Designing a minibinder against thiamine-phosphate pyrophosphorylase

A lysine stands out on one helix of the target site, offering a partner both a positive charge and a long hydrocarbon stem. Around it lie leucines, histidines and an acidic stretch of helix and loop. The target is thiamine-phosphate pyrophosphorylase from Pseudarcicella hirudinis, and the binder is a helical protein of 73 residues. All structures and binding outcomes described here come from computation, not from measurement.

Target sequence: MMKLIVISNPTSLVNEKDLIQQLFESGLETFHLRKPEMSSDEFEHFLKEIKPQFLRRIVIHAHHQLINRYNLKGIHLTGRLLEEMDKLELKQLVKKIRTRGLTVSASLHSLEEITALPVSLDYVFLSPVYHSISKAGYPAGFELPDLKRFFQKTEIKTPVIALGGVSAEKIMELREIGFSGTALLGSIWQAENPLINWQKSLENTQNSAV

Starting binder sequence: MREEYERQWEEFQERFARFLRNFPEMSPEEKERFLDEFLDLVLEIREHTTNPEVREFLRYALKQILEIIDDDR

The predicted pose of the binder on its target:
Amino acid sequence: MMKLIVISNPTSLVNEKDLIQQLFESGLETFHLRKPEMSSDEFEHFLKEIKPQFLRRIVIHAHHQLINRYNLKGIHLTGRLLEEMDKLELKQLVKKIRTRGLTVSASLHSLEEITALPVSLDYVFLSPVYHSISKAGYPAGFELPDLKRFFQKTEIKTPVIALGGVSAEKIMELREIGFSGTALLGSIWQAENPLINWQKSLENTQNSAV
Amino acid sequence: MREEYERQWEEFQERFARFLRNFPEMSPEEKERFLDEFLDLVLEIREHTTNPEVREFLRYALKQILEIIDDDR
């Protein structure tokens, strides 16, 4: 089954927490909380304002010791953190986290990084797949035919989630290319109608035949 | 923020030295618990610093802990 993930806006937005909870109520099962500028106290305060039953859907990108205090979904390793860990460290960390019933995911930016993973993760983001809307002038990192060949010819143990310029209209294309899921950011937080875009994305993800 | 992980780091260095002295007297379960606690600390420290000396020590410590645990097998 194809995953559909929403990643938080990197900076705070008005009514953001209300929208996040509306997304959860509308069927969002995996939300990545990434707030690079938040202190540990601010990040924990953010979590405390989310209804407790939804915390199990949240993957955190920082302040990872909070998994010991909150019933979260998992952790996400940034590209920097992943690069700093050697193979042995990563294997041991993944074992520990998954033994607790939590997920481990990471951000990757090349096809070589996918094949070089020393241990399978629960999933990885590959970015940017399309041109970034939030980073003007940043080109797409991949040609779609190259991605299709990669998924056809390569045995991949870790599910790969498309990130970067993803919108509801692109989900079916990404499924046909071979991605295991999609992650939304700008198409939600920069939208005139975030919940409408969410619902379209969910419908396109759940559409199993075409 | 820097103060918090620096205290954890200094405390860990003392705990690691004690582990190296005491591991012949520790049960396998005690050694595994030490590894689990170390991995929590690795995430915390690496999130707050890129200091190469800290990074190299964490790698060294993990290798030593795993060698000690593997010797029980």

The starting binder faces the target with its second and third helices. On helix 2, Asp36 and Asp40 form salt bridges with that lysine, the target's Lys96. Binder Leu39 and Leu43 supply nonpolar contact, Arg46 pairs with target Glu89, and Glu47 reaches the target's histidine loop. On helix 3, Leu62 and Leu66 lie against target Leu88. Each variant is made from, and compared with, the best design so far, called the reference.

1. Q8L ranks higher than the starting design. Position 8 is on binder helix 1, and neither glutamine nor leucine keeps a steady contact with the target. Elsewhere, binder Leu43 gains contact with target Leu81, Glu47 hydrogen-bonds to target His64, and Arg55 meets target Glu84, while binder Leu62 leaves target Leu88. Leucine favors helices and may steady the fold, but no direct contact explains the gain. This variant becomes the reference.

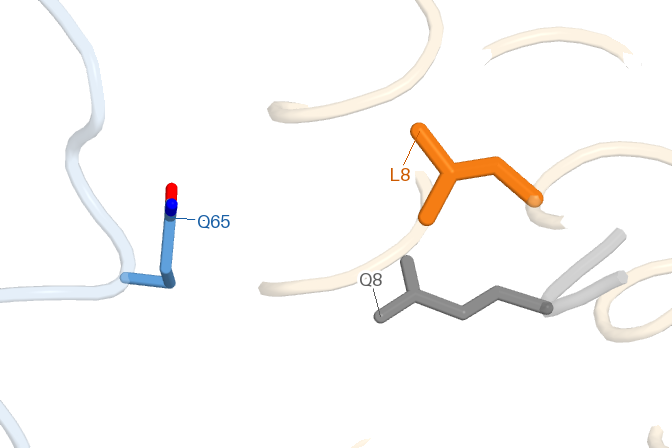
Q8L is shown with target Gln65, with the old side chain in gray, the new one in orange and target residues in blue. In every panel, a dashed line is a polar contact in that particular model; a bond that most other predictions lack is treated as absent in the text.

2. L62A+K63E ranks far lower, and the binder can no longer be placed on the target with confidence. In the reference, Leu62 on helix 3 rests against target Glu89, while its neighbor Lys63 has no lasting contact. The edits shrink one side chain and reverse the charge of the other. A new carboxylate could be repelled by target Asp86 and Glu89, but this variant alone cannot separate the two edits. The pair is dropped.

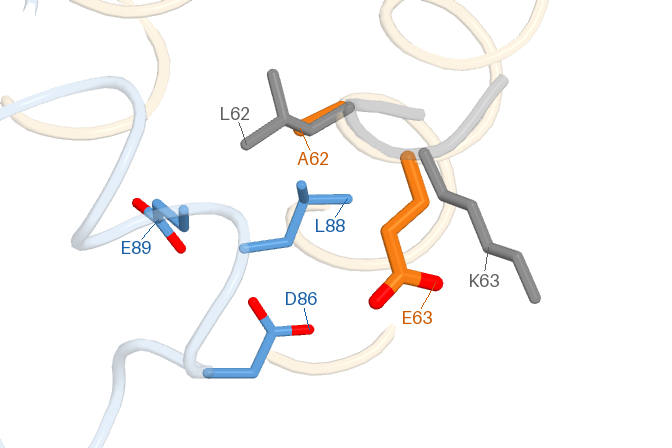
L62A+K63E is laid onto the pose of the reference, with target Asp86, Leu88 and Glu89.

3. L62A alone is predicted to be harmless, ranking about level with the reference. Alanine still touches target Glu89, and binder Arg59 gains a hydrogen bond to the backbone of target Met85. The bulk of leucine therefore seems dispensable here. By inference, the previous loss stems from K63E, either by itself or in combination with the alanine. With no gain to show, L62A is not adopted.

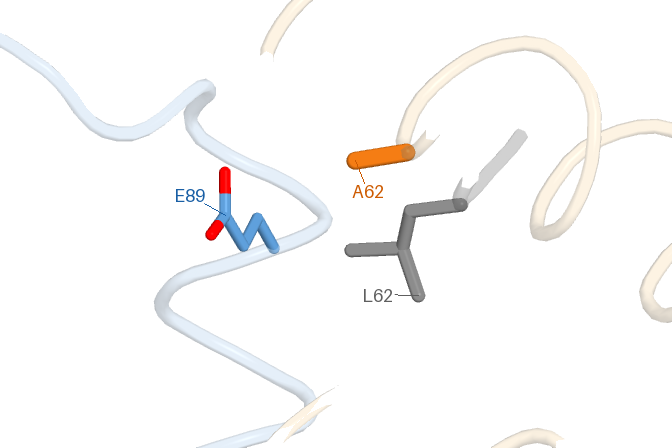
L62A is shown with target Glu89.

4. D40H is a much poorer predicted binder. Asp40, on binder helix 2, hydrogen-bonds to target Asn68 and forms a salt bridge with target Lys96, whereas the histidine variant has no reliable bound arrangement. Histidine removes the negative charge and also introduces a rigid, polar ring. The ring may fit badly here, so the result does not establish that the salt bridge is needed. Asp40 stays in the reference.

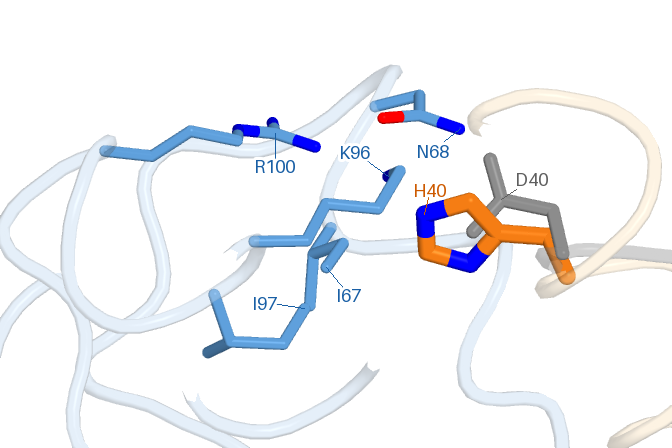
D40H is shown with target Ile67, Asn68, Lys96, Ile97 and Arg100.

5. R59A leaves the ranking essentially unchanged. Arg59 on binder helix 3 forms a salt bridge with target Asp86, which alanine only grazes. An exposed ion pair can be worth little, since both partners give up favorable contact with water to form it, and that may be the case in this reference. The arginine is retained.

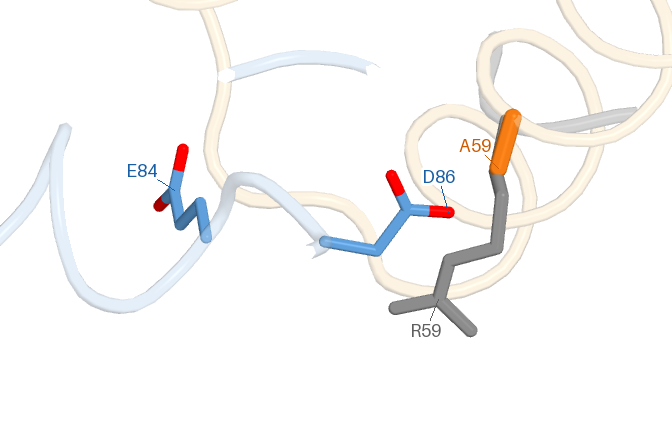
R59A is shown with target Glu84 and Asp86.

6. L43P is predicted to be very harmful. Leu43 sits within binder helix 2 and nestles among target His64, Leu81 and Leu93. With proline there, the prediction finds no convincing placement for the binder. Proline lacks the amide hydrogen that a helix needs for its backbone bonding, and it cannot reach as far as leucine. The edit probably damages both the helix and its nonpolar contact, and it is discarded.

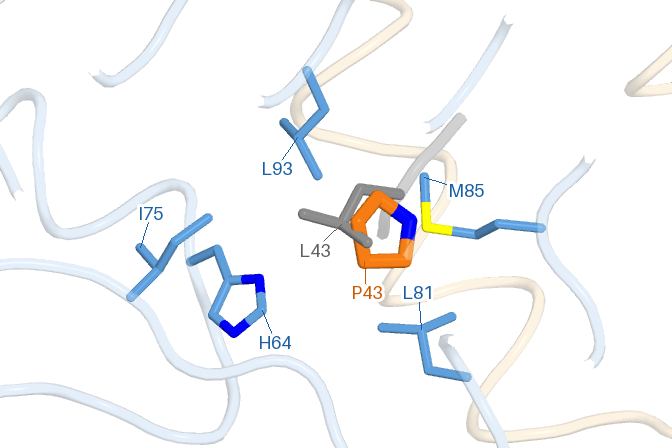
L43P is shown with target His64, Ile75, Leu81, Met85 and Leu93.

7. L39F ranks well below the reference. Leu39 on binder helix 2 lies against target Gln92 and Lys96. Phenylalanine keeps Gln92, trades Lys96 for target Glu89 and Leu93, and further along the helix binder Glu47 loses contact with target Ala62. One reading is that the broad ring disturbs the seating of the whole helix. Touching new residues does not guarantee a better fit, and Leu39 remains.

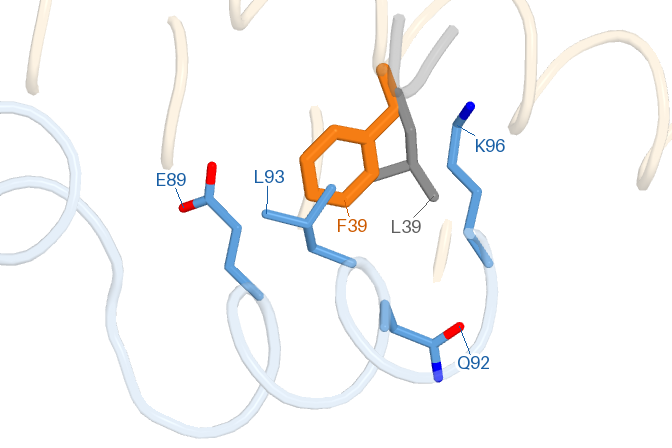
L39F is shown with target Glu89, Gln92, Leu93 and Lys96.

8. E47S makes a far poorer predicted binder. Glu47, late in binder helix 2, leans on target Ala62 and hydrogen-bonds to the backbone of target His63 and to target His64. Serine makes none of these contacts and merely brushes target Arg80. It is polar too, but apparently too short to span the gap to the loop. Glutamate, which combines reach with a good hydrogen-bond acceptor, is kept.

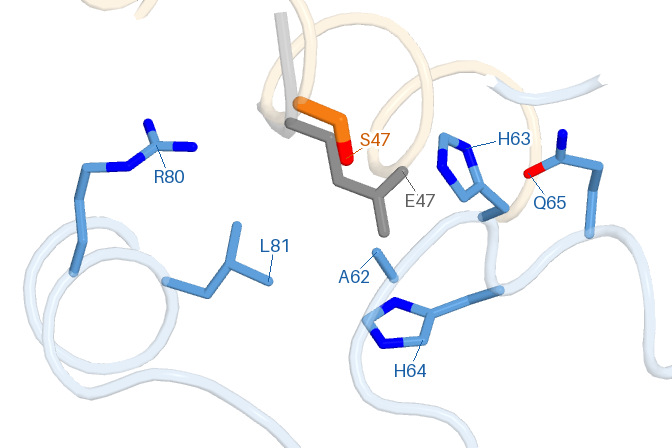
E47S is shown with target Ala62, His63, His64, Gln65, Arg80 and Leu81.

9. D40I is predicted to be helpful. The binder gives up the aspartate's bonds to target Asn68 and Lys96, and isoleucine settles against target Gln65. Lys96 finds other partners, gaining a salt bridge with binder Glu32 and contact with binder Leu35, though its backbone hydrogen bond with binder Asp36 goes. Binder Leu39 also reaches target Leu93. Since histidine and isoleucine both remove the charge, their opposite outcomes suggest that shape and polarity matter more, with a branched nonpolar group suiting this spot. D40I joins Q8L in the reference.

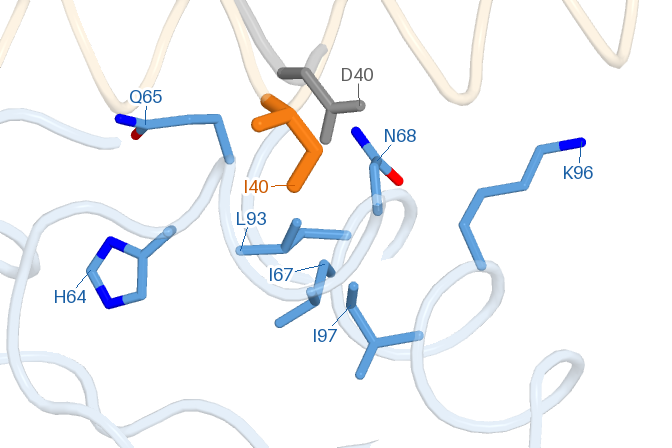
D40I is shown with target His64, Gln65, Ile67, Asn68, Leu93, Lys96 and Ile97.

10. L43M ranks lower. In the current reference, binder Leu43 touches target His64 and Leu93. Methionine keeps both and extends to target Ile75, Leu81 and Met85, while binder Glu44 loses its hydrogen bond to target Gln65. The wider contact would suggest a gain, so it does not explain the result. The lost bond, or the cost of ordering a flexible side chain, may outweigh it. Leucine stays.

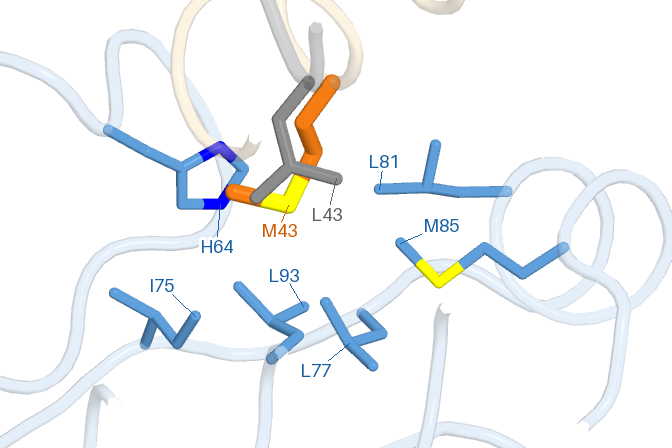
L43M is shown with target His64, Ile75, Leu77, Leu81, Met85 and Leu93.

11. L35D+L39I is a poorer predicted binder than the reference. Both positions are on binder helix 2. Asp35 preserves the leucine's contact with target Lys96 and adds a salt bridge, while Ile39 meets the same target residues as Leu39, namely Gln92, Leu93 and Lys96. Binder Asp36 no longer rests on Lys96, and binder Glu44 shifts its hydrogen bond to the backbone of target Gln65. Crowded negative charge, or the weaker helix preference of both new residues, could be responsible. Neither edit can be singled out, and neither is kept.

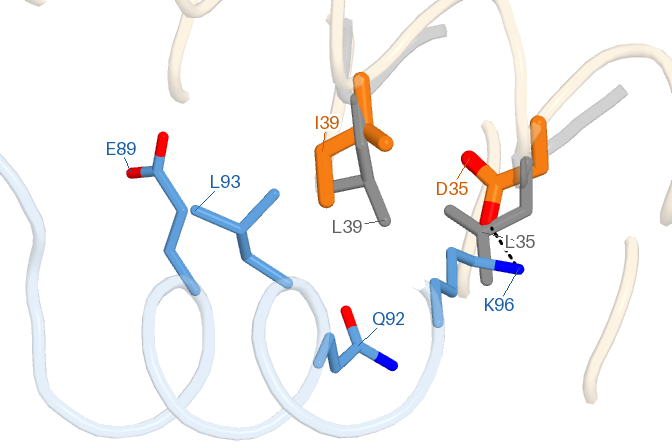
L35D+L39I is shown with target Glu89, Gln92, Leu93 and Lys96.

12. R46D drops far down the ranking. Arg46 on binder helix 2 lies along target Glu84, hydrogen-bonds to its backbone and forms a salt bridge with target Glu89. Aspartate instead touches target Arg80 and Leu81, and the binder shifts on the target. Binder Asp36 loses contact with target Lys96, as does Leu39 with target Gln92. A short, negative side chain is likely a poor match for this acidic patch, and the effects spread along the helix. The reference keeps Arg46.

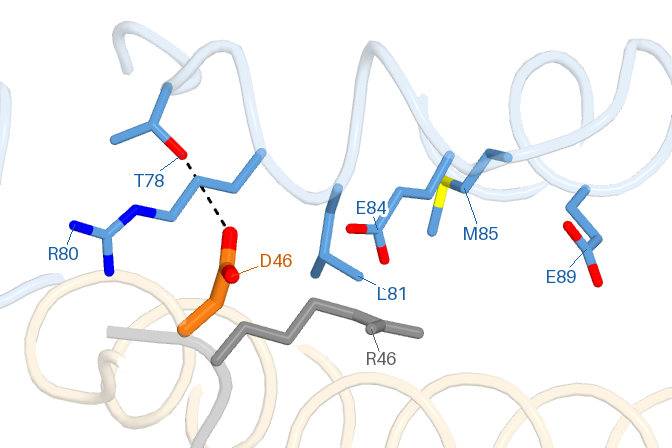
R46D is shown with target Thr78, Arg80, Leu81, Glu84, Met85 and Glu89.

13. V42W is predicted to do considerable harm. Val42 on binder helix 2 makes only glancing contact with target Glu89, whereas tryptophan presses against both Glu89 and target Met85. Meanwhile binder Glu44 leaves target Gln65 for His63, and binder Ile40 gains contact with target His64. The large ring plausibly acts as a wedge that alters how the helix lies. A lightly contacting residue need not mark an empty pocket, and valine is retained.

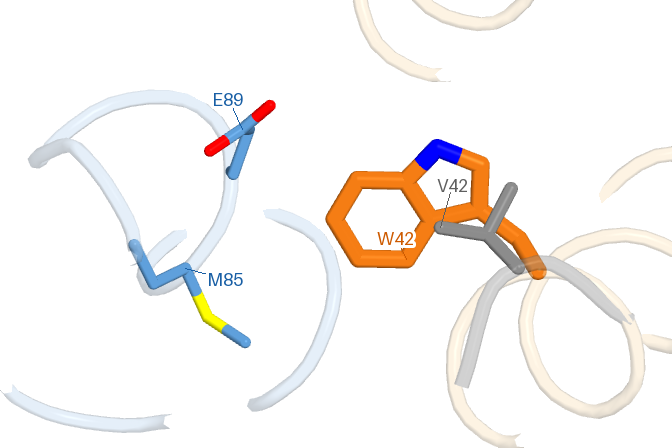
V42W is shown with target Met85 and Glu89.

14. L62A+L66V ranks higher. Both edits trim binder helix 3 without changing their partners: Ala62 still meets target Glu89, and Val66 still meets target Leu88 and Gln92. Binder Arg59 gains hydrogen bonds to the backbone of target Glu83 and Met85, and binder Lys63 now touches target Asp86. Contacts between binder Leu39 and target Lys96, and between binder Glu47 and target Arg80, are lost. Smaller side chains may let helix 3 settle closer to the acidic loop. L62A was neutral in an earlier reference, but L66V is untested alone, so the credit belongs to the pair. Both are carried forward.

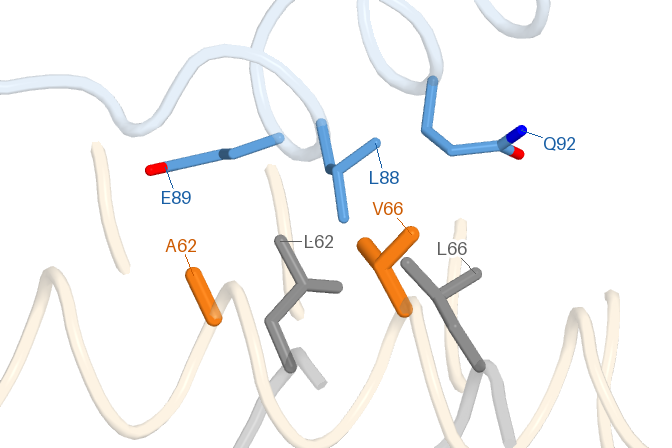
L62A+L66V is shown with target Leu88, Glu89 and Gln92.

15. R59H is a markedly poorer predicted binder. Binder Arg59 now hydrogen-bonds to the backbone of target Glu83, Glu84 and Met85 and rests against Asp86. Histidine retains only the Asp86 contact. On helix 2, binder Leu43 trades target Leu93 for Leu81, and Glu47 loses its bond to target His63. Alanine was harmless here in variant 5, when arginine offered only a salt bridge. The arginine may matter more now that it grips the backbone, or the histidine ring may itself be disruptive. Arg59 stays.

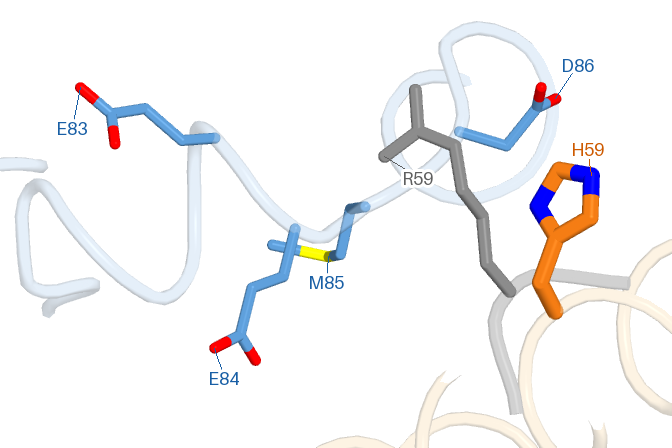
R59H is shown with target Glu83, Glu84, Met85 and Asp86.

The best design overall is variant 14, which carries Q8L+D40I+L62A+L66V. It ranks far above the starting design, and its interface is predicted with confidence.

Final binder sequence: MREEYERLWEEFQERFARFLRNFPEMSPEEKERFLDEFLILVLEIREHTTNPEVREFLRYAAKQIVEIIDDDR

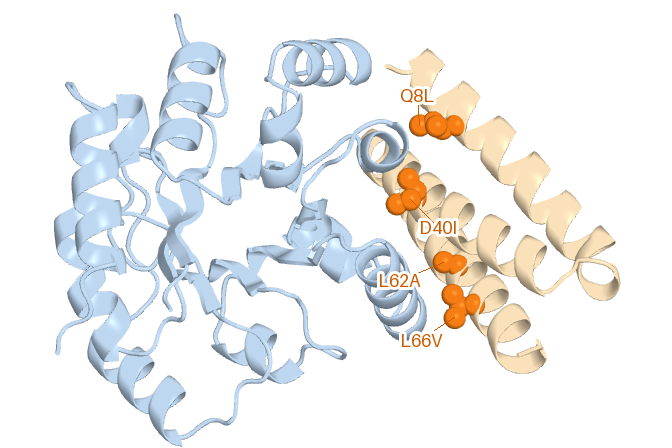
The final complex is shown with the target in pale blue, the binder in pale orange and the side chains that differ from the start as orange spheres.

The predictions favor an intact helix 2 with a medium-sized nonpolar center: Leu39 against target Gln92 and Leu93, Ile40 against target Gln65, and Leu43 among target His64, Leu77 and Leu93. Long polar side chains flank it, with Arg46 engaging target Glu84 and Glu89, and Glu47 reaching the backbone of target His63. Target Lys96 is met by binder Glu32, Leu35 and Asp36, and needs no acid at position 40. On helix 3, the favored arrangement pairs small residues at 62 and 66 with Arg59 and Lys63 facing the target's acidic loop. Away from the interface, leucine is preferred to glutamine at position 8.

The predictions disfavor aromatic rings at binder positions 39, 40, 42 and 59, proline or methionine at 43, and a short side chain at 47. They also argue against negative charge at 46 and probably at 63. On this target, they reward side chains of fitting size and charge over those that simply touch more of the surface.